# Antibody Fv design against the exodeoxyribonuclease 7 small subunit

The target is the small subunit of exodeoxyribonuclease 7 from Actinomycetes, and the sequence used may represent a single domain. The site is a mostly helical surface with adjoining loops, where leucines and valines lie among charged and polar side chains.

Target sequence: MTATNDTGGSTPAEPELGYEEAREQLNAVVRQLESGGLTLKDSLALWERGERLARVCEEWLEGARAKLAVALAEKEPEGSGTADTEAPF

Starting Fv: VH: QVQLQQSGPRLVRPSQTLSLTCAISGDSVSNTFSAWSWIRQSPSRGLEWLGRTYYDSGWNNEYAVSVKSRITVNPDTSRNQFTLQLNSVTPEDTALYYCARGLSFPPLDYIKYWGQGTLVTVSS VL: QSALTQPASVSGSPGQSITISCTGTSSDIGGSNDVTWYQQHPDKAPKVLLYYVNHRVSGVSSRFSGSKSGNTASLTISGLQAEDQADYHCSSYTDDYLLVFGGGTKLTVL

The predicted pose of the binder on its target:
């Protein structure tokens, strides 16, 4: 959570919005854009909001991939040889 | 889950400043997707939106015309809350006050999250 | 004046359909599809039913529907039930992006 957006700590800041809420808001934006019936102004506003929401979702997914990669690396014994035998997820 | 918890006095004297606080959990007051509003309700005027604060390239405020000269809504990022200050109150400011969260800009905006409400009485 | 006008009260019997109107001007209802309907039971905060004229919030019964024509938005409740007895509020945005509410409608289920 980024309640103090200017902290500049050594850990990556969490995205502004949780994944589930970001996904829900993104779905609502997409549904409205697909259904039409918008002024040009509203369409452009929703496109911008949707793009921002998609970036939030991508940040969450990339963070999850990075955390998993670290966890798997920490389980490897010394030497990289055994990593090949455990490769698949 | 976003939750809003209000606090502040329930009795204020005429000509004083009404101050209320809304503590936020499950979201950040600086969230650029959210706008933080105060809304009041009275039998004579129904629901009345008073104003909001939100972060978009800096802090922004919009206020209802009826209270614009007397109102301030401030974020507090360190405590993750926002406040209402309404100056020079009269008995006509007696109402049930809600803090609320909506989206920072239309379209598709609506007020989804409401605080528990604080009944404020203005009398001597 | 950007206040929205609603009837003060509406009543209906179980199983009937009722409609609540919300009338504004070209500077709010007539110029914006960000029209929202709230249900409010006694001693509770308002709860969103519909937004953007006719979009139901997840979990809201399909008995609630909305429409807009000119400067008037309408909420229709079909198959009226006792738990529908509540206050109903409409809202819209003005041209200056200020939020405005209607005066509220008390629905009585007979």
């Amino acid at each position: 959570m980024t309640a103090t957006n200017d902290t500049g700590g050594s850990t990556p800041a969490e995205p502004e919005l949780g994944y589930e809420e970001a996904r829900e808001q993104l779905n609502a934006v997409v549904r409205q854009l697909e259904s039409g019936g918008l002024t040009l102004k509203d369409s452009l506003a929703l496109w911008e909001r949707g793009e921002r929401l998609a970036r939030v979702c991508e940040e969450w997914l990339e963070g999850a991939r990075a955390k998993l990669a670290v966890a798997l690396a920490e389980k490897e014994p010394e030497g990289s040889g055994t990593a090949d035998t455990e490769a698949p997820f | 889950q976003v939750q809003l918890q209000q606090s502040g006095p329930r009795l204020v004297r005429p000509s004083q400043t009404l101050s209320l606080t809304c503590a936020i959990s499950g979201d950040s007051v600086s969230n650029t997707f959210s706008a933080w509003s105060w809304i009041r309700q009275s039998p004579s005027r129904g629901l009345e939106w008073l104003g909001r604060t939100y972060y978009d390239s800096g802090w922004n405020n919009e206020y209802a015309v009826s209270v614009k000269s007397r109102i301030t809504v401030n974020p507090d990022t360190s405590r993750n809350q926002f406040t209402l200050q309404l100056n020079s109150v009269t008995p006509e400011d007696t109402a049930l006050y809600y803090c609320a969260r909506g989206l920072s800009f239309p379209p598709l905006d609506y007020i989804k999250y409401w605080g528990q409400g604080t009944l404020v009485t203005v009398s001597s | 004046q950007s206040a929205l006008t609603q009837p003060a009260s509406v009543s209906g019997s179980p199983g009937q359909s009722i409609t609540i109107s919300c009338t504004g001007t070209s500077s709010d209802i007539g110029g914006s599809n960000d029209v929202t309907w709230y249900q409010q039971h006694p001693d509770k905060a308002p709860k969103v039913l519909l937004y953007y004229v006719n979009h139901r919030v997840s979990g809201v019964s399909s008995r609630f529907s909305g429409s807009k024509s000119g400067n008037t938005a309408s909420l229709t409740i079909s198959g009226l039930q006792a738990e529908d007895q509540a206050d109903y509020h409409c809202s819209s945005y003005t041209d200056d992006y200020l939020l405005v509410f209607g005066g509220g409608t008390k629905l009585t289920v007979l």

Every outcome and structure described here is computed by a predictive model, not measured. Numbering is sequential along each chain, without an antibody numbering scheme, and binder residues are marked VH or VL.

In the starting model, CDR-H1 lies against target Glu16, Leu17, Arg52, Leu53 and Val56. CDR-H3 meets target Gln32, Asp42, Leu46 and Arg49, and forms salt bridges to Glu21 and Glu24. VL reaches target Gln32, Leu38 and Lys41. Each trial is compared with the parent sequence, meaning the best design up to that point.

## The rim of the site and the CDR-H3 loop

Trial 1 makes the CDR-H1 substitution VH S28I, and the calculation is indifferent to it. The serine only grazes target Met1, and isoleucine finds no lasting partner. A larger hydrophobic side chain apparently has nothing to bury itself against here, and the parent sequence stays.

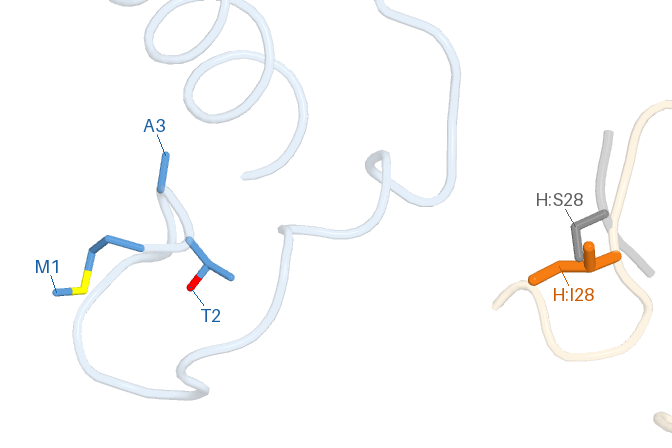
VH S28I near target Met1, Thr2 and Ala3, with the old side chain in gray, the new one in orange and target residues in blue. Only one of the repeated predictions is pictured each time, with dashes for its possible hydrogen bonds; the description keeps to bonds found in a majority of the models.

Trial 2, VH L108P in CDR-H3, is expected neither to help nor to hurt. Leucine rests against target Gln32 and Leu46, whereas proline just brushes Arg49. The Fv shifts, giving up some CDR-H1 packing while VH Tyr110 and VL Tyr51 reach target Gln25 and VL Tyr52 meets target Ala28. These gains may offset the losses, and the substitution is not kept.

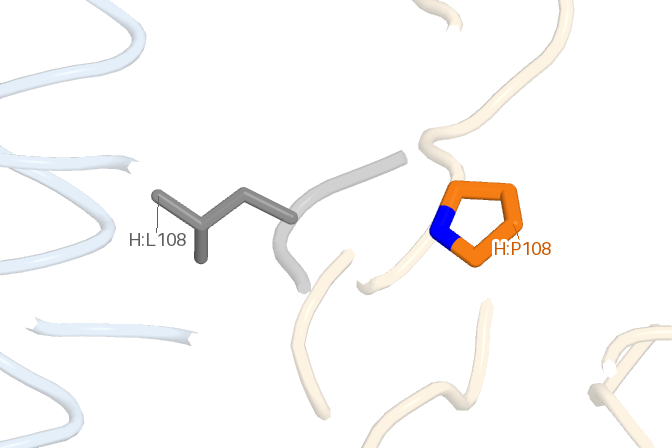
VH L108P, with the earlier binder superimposed on the new pose.

Trial 3 combines VH S28D/P106T and is disfavored by the calculation. In the parent sequence, VH Ser28 is peripheral and the backbone of VH Pro106 hydrogen-bonds to target Arg49. The variant cannot be placed reliably on the target, so its contacts are unknown and neither substitution can be blamed alone.

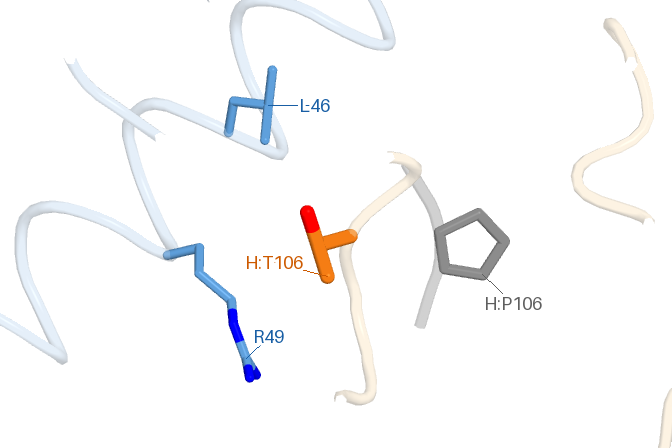
VH P106T beside target Leu46 and Arg49.

In trial 4, VL Y97L in CDR-L3 leaves the prediction about level. The tyrosine's hydrogen bond to target Lys41 disappears, and leucine makes no persistent contact. The pose adjusts, bringing VH Phe105 against target Arg49. The lost bond seems dispensable, but without a gain the parent sequence stands.

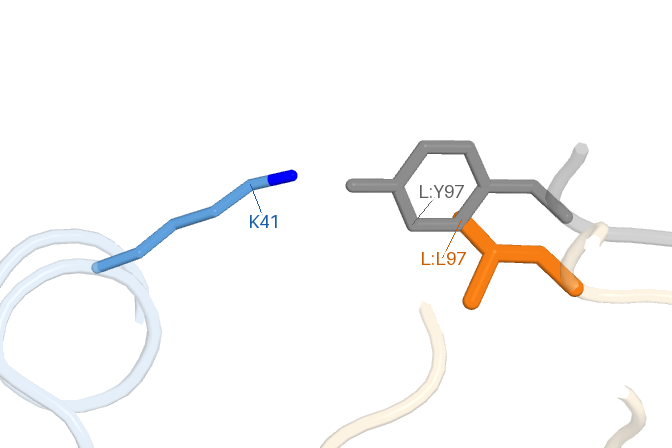
VL Y97L beside target Lys41.

Trial 5, VH S28L/P107I, also comes out neutral and is set aside. VH Leu28 has no stable partner. VH Pro107 lies against target Asp42 and Leu46 and makes a backbone hydrogen bond to Arg49, while isoleucine retains only the Leu46 contact. New packing of VH Phe105 against target Leu46 and Arg49 may make up the difference.

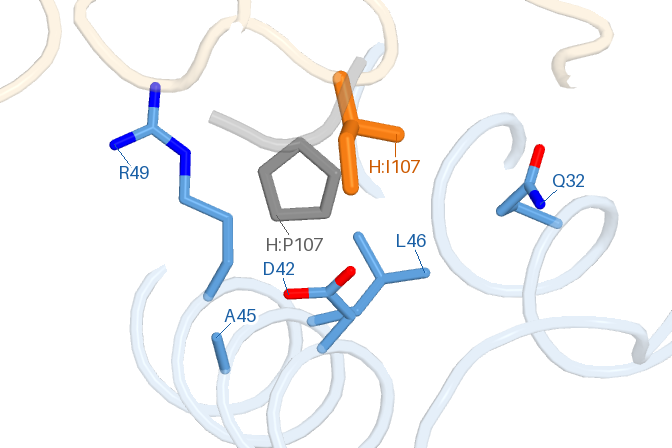
VH P107I among target Gln32, Asp42, Ala45, Leu46 and Arg49.

## CDR-H1, CDR-H3 and the neighboring framework

Trial 6 introduces VH T32D, which is expected to hurt severely. The threonine sits against target Glu16 and hydrogen-bonds to both Glu16 and Arg52. No dependable pose emerges with aspartate. A plausible reading is that a neutral hydroxyl can serve an acidic and a basic neighbor together, whereas a carboxylate repels the glutamate.

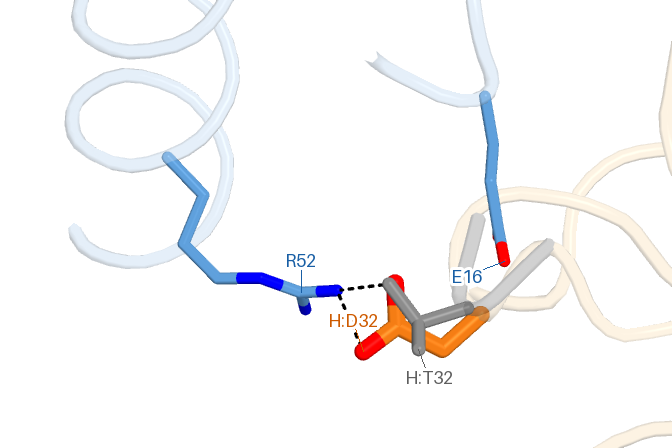
VH T32D with target Glu16 and Arg52.

The calculation disfavors trial 7, VH R101K/P107N. The original arginine forms a salt bridge with target Glu21, and the proline covers target Asp42 and Leu46. Lysine keeps the charge but changes its reach and geometry, while asparagine puts a polar group by a leucine. Either could matter, and the variant's placement is too uncertain to tell.

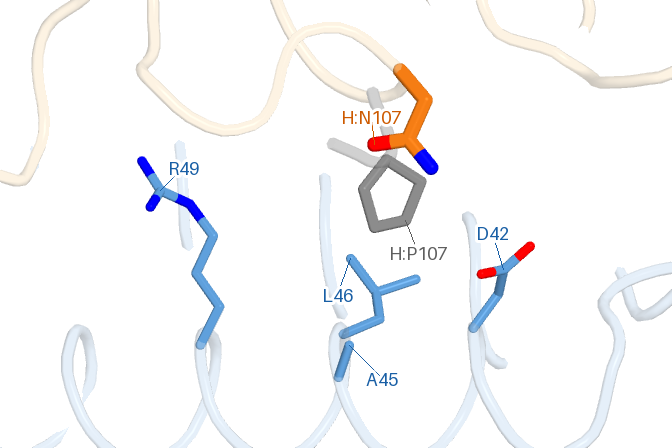
VH P107N near target Asp42, Ala45, Leu46 and Arg49.

Trial 8, VH Y113L/VL Y51W, is expected to hurt. VH Tyr113 in CDR-H3 only skims target Glu21, and the framework residue VL Tyr51 lightly touches target Ala28 and Arg31. These marginal contacts do not explain the result, and the variant has no trustworthy pose.

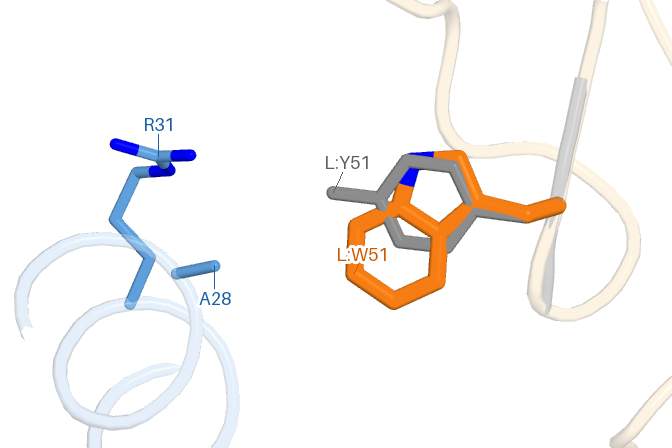
VL Y51W near target Ala28 and Arg31, with the variant superimposed on the earlier pose.

Trial 9 pairs VH S28Y/F33S in CDR-H1 and is disfavored. VH Phe33 nestles among target Leu17, Arg52, Leu53 and Val56, a largely hydrophobic patch that serine is too small and polar to cover. Losing the ring is the likelier cause, given how little VH Ser28 touches, but the substitutions are not separated and the new pose is unresolved.

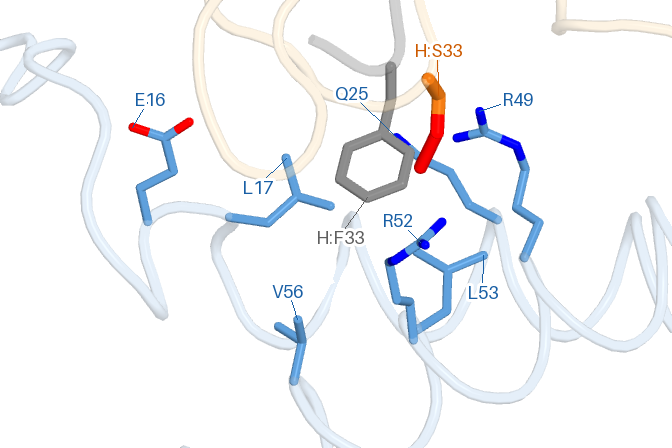
VH F33S with target residues including Leu17, Arg52, Leu53 and Val56.

## Around target Arg49 and Gln32

Trial 10, VH F105L/VL H55N, is favored by the calculation. VH position 105 keeps its backbone hydrogen bond to target Arg49, and VL position 55 in CDR-L2 keeps its hydrogen bond to target Gln32. Both side chains become smaller, but the unchanged contacts do not show why the pair is preferred or which member matters. Both substitutions enter the parent sequence.

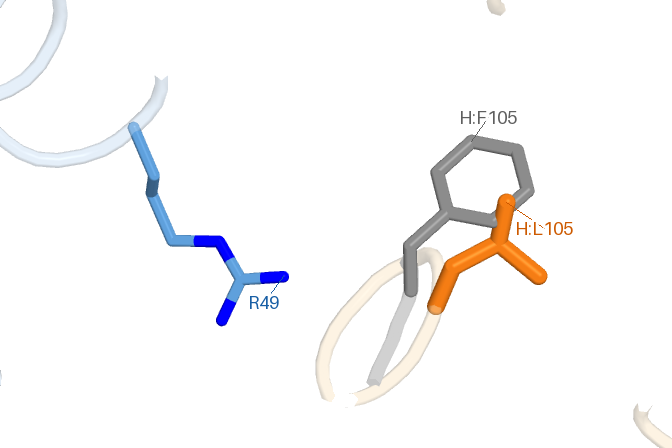
VH F105L beside target Arg49.

Trial 11 makes VH P106D, which is expected to help. In the current parent sequence the proline hardly reaches target Arg49, whereas aspartate lies against it and forms a salt bridge. Backbone hydrogen bonds to that arginine move from VH Leu105 and Pro107 to VH Phe33 and Ser104. VH Phe33 also leans against it, while VH Asn31 loses its packing with target Glu16. Charge pairing probably drives the gain, and the substitution is carried forward.

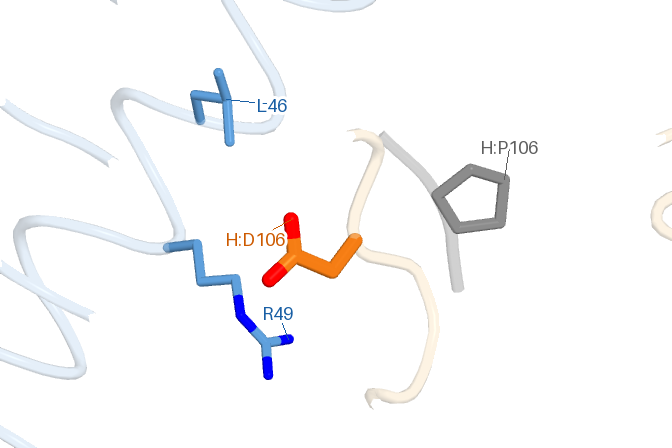
VH P106D with target Leu46 and Arg49, the earlier binder superimposed on the new pose.

## Around target Leu17, Glu21 and Gln25

Trial 12, VH D27Y/Y55I, is strongly disfavored. VH Asp27 in CDR-H1 makes only glancing contact with target Glu16, and VH Tyr55 in CDR-H2 has no consistent target partner. The variant yields no credible pose. Direct contacts cannot account for so large a drop, though either residue might support loop shape.

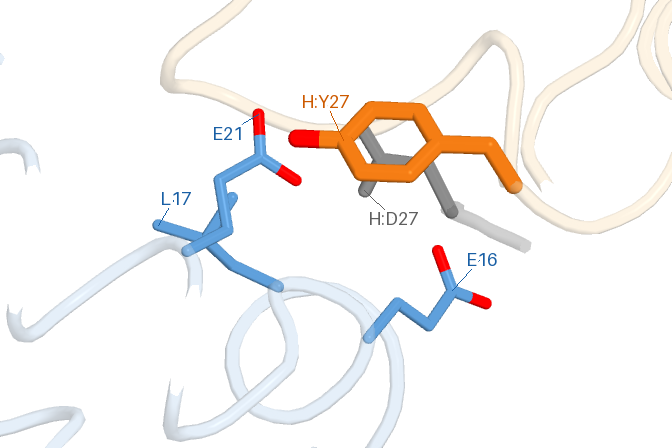
VH D27Y near target Glu16, Leu17 and Glu21.

In trial 13, VH R101I is expected to hurt badly. Isoleucine cannot replace the salt bridge to target Glu21 and finds no other steady contact. The Fv shifts, so that VH Phe33 loses target Arg49 and VH Leu103 loses target Gln25, although VL Tyr97 settles against target Lys41. The arginine appears to help position the heavy-chain loops as well as supply a charge.

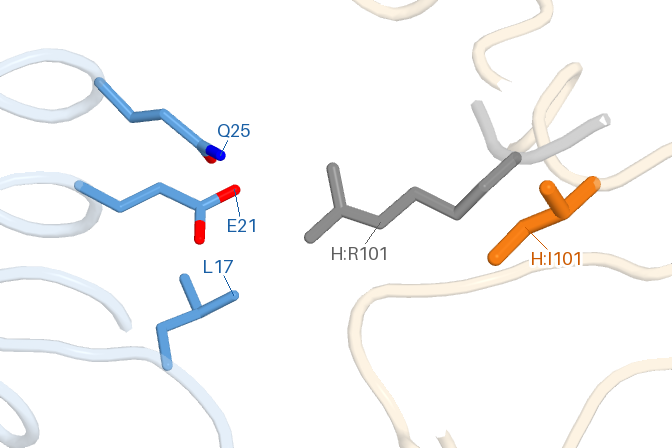
VH R101I near target Leu17, Glu21 and Gln25.

The calculation favors trial 14, VH S34Y in CDR-H1. Serine has no sustained contact, but tyrosine lays its ring against target Leu17 and hydrogen-bonds to target Glu21 and Gln25. Its length and polar tip seem well suited to this mixed surface. The gain comes despite the loss of the VH Arg101 salt bridge, the VH Thr32 backbone bond to target Arg52 and the packing of VH Phe33 against target Arg49. VH Tyr34 joins the parent sequence.

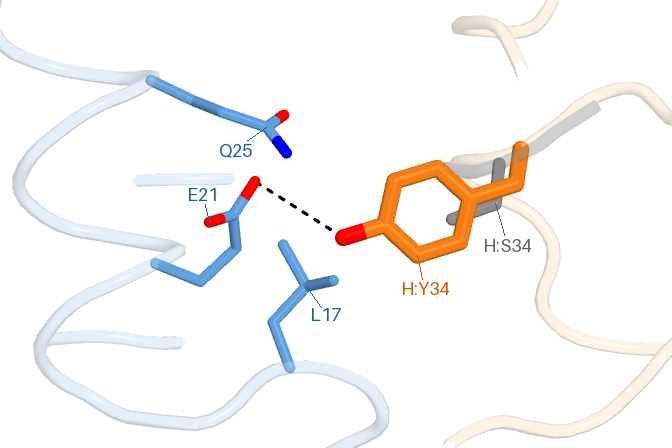
VH S34Y with target Leu17, Glu21 and Gln25.

## Across the heavy-chain loops and CDR-L2

Trial 15 makes VH L105I and is heavily disfavored. Leucine only brushes target Arg49, and isoleucine holds no contact. Elsewhere, VH Tyr34 loses its bond to target Gln25 and VH Pro107 leaves target Ala45, while the VH Arg101 salt bridge and VH Thr32 backbone bond return. This mixed exchange does not readily explain the size of the drop. Isoleucine branches next to the backbone, unlike leucine or phenylalanine, and may distort CDR-H3.

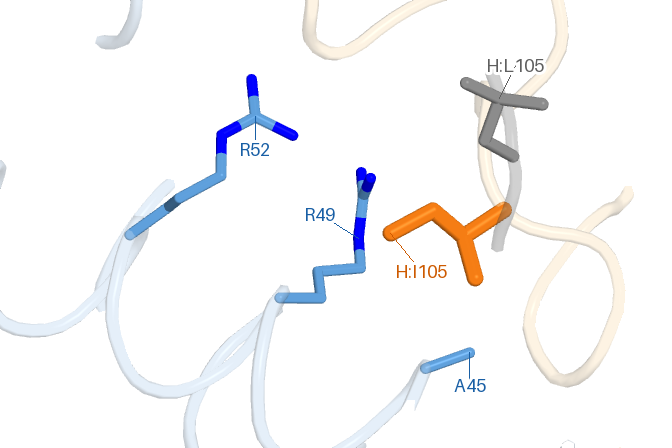
VH L105I near target Ala45, Arg49 and Arg52.

Trial 16, VH Y34Q, is expected to hurt a great deal. Glutamine scarcely meets target Leu17 and makes neither of the tyrosine's hydrogen bonds to target Glu21 and Gln25. Recovering the VH Thr32 backbone bond to target Arg52 does not compensate. With serine also inferior, polarity alone seems insufficient, and the rigid ring probably both provides packing and aims the hydroxyl.

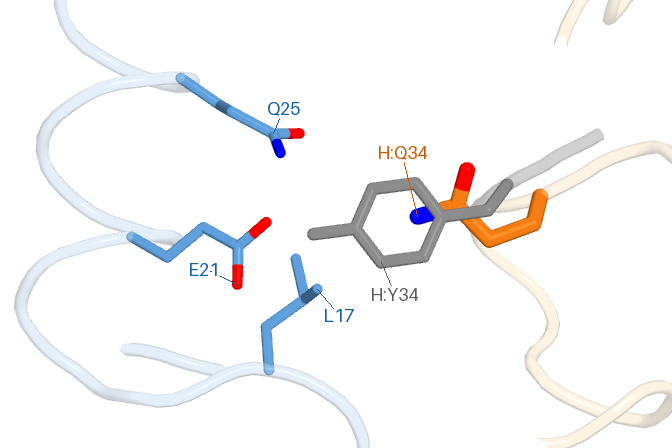
VH Y34Q with target Leu17, Glu21 and Gln25.

Trial 17 combines VH N31F/VL Y52K, which the calculation strongly disfavors. VH Asn31 hydrogen-bonds to the backbone of target Glu16. VL Tyr52 lies across target Gln32, Leu38 and Asp42 and hydrogen-bonds to the aspartate. Phenylalanine lacks the asparagine's polar group and lysine lacks the tyrosine's flat face, so either could contribute. With no reliable pose their effects remain unresolved, and the parent sequence is retained.

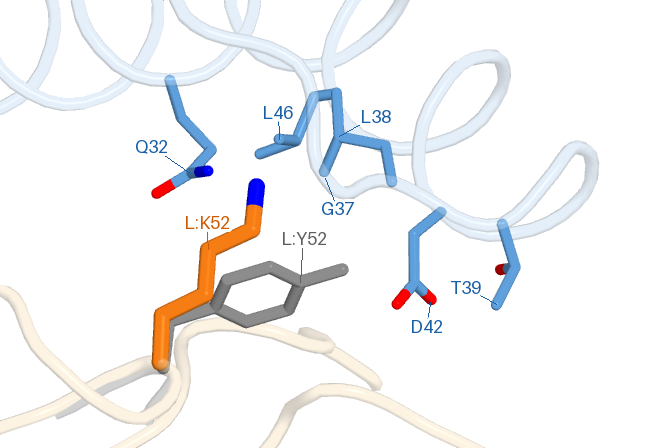
VL Y52K with target residues including Gln32, Leu38 and Asp42, the variant superimposed on the earlier pose.

## The interface as a whole

The best design is the one from trial 14, carrying VH S34Y/F105L/P106D and VL H55N. The calculation favors it over the starting Fv by a wide margin, with moderate confidence in the predicted interface.

Final Fv: VH: QVQLQQSGPRLVRPSQTLSLTCAISGDSVSNTFYAWSWIRQSPSRGLEWLGRTYYDSGWNNEYAVSVKSRITVNPDTSRNQFTLQLNSVTPEDTALYYCARGLSLDPLDYIKYWGQGTLVTVSS VL: QSALTQPASVSGSPGQSITISCTGTSSDIGGSNDVTWYQQHPDKAPKVLLYYVNNRVSGVSSRFSGSKSGNTASLTISGLQAEDQADYHCSSYTDDYLLVFGGGTKLTVL

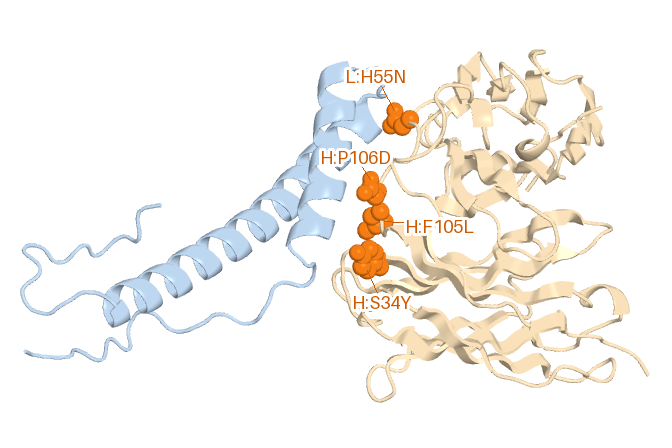
The final complex, with the target in pale blue, the binder in pale orange and side chains that differ from the start as orange spheres.

In CDR-H1, the predictions favor neutral hydrogen-bonding residues followed by two aromatic rings. VH Asn31 and Thr32 engage target Glu16, with the threonine also reaching Arg52. VH Phe33 covers the patch formed by target Leu17, Leu53 and Val56, and VH Tyr34 connects target Leu17 with Glu21 and Gln25. Single substitutions support the choices at VH positions 32 and 34, while the evidence at 31 and 33 comes from pairs.

In CDR-H3, they favor an acidic residue at VH position 106 facing target Arg49, leucine over isoleucine at 105, and keeping arginine at 101, even though its salt bridge is absent from the final model. VH Pro107 and Leu108 supply nonpolar contact around target Leu46 and appear to tolerate some nonpolar replacements. On the light chain, the preferred design has aromatic VL Tyr52 against target Leu38 and Asp42, and polar VL Asn55 at target Gln32.

The clearest predicted liabilities are a negative charge at VH position 32, a small or flexible polar residue at 34, and isoleucine at 101 or 105. Hydrophobic bulk at VH position 28 brings no computed benefit. Residues with little target contact still call for care, since several of the largest predicted losses follow changes to them.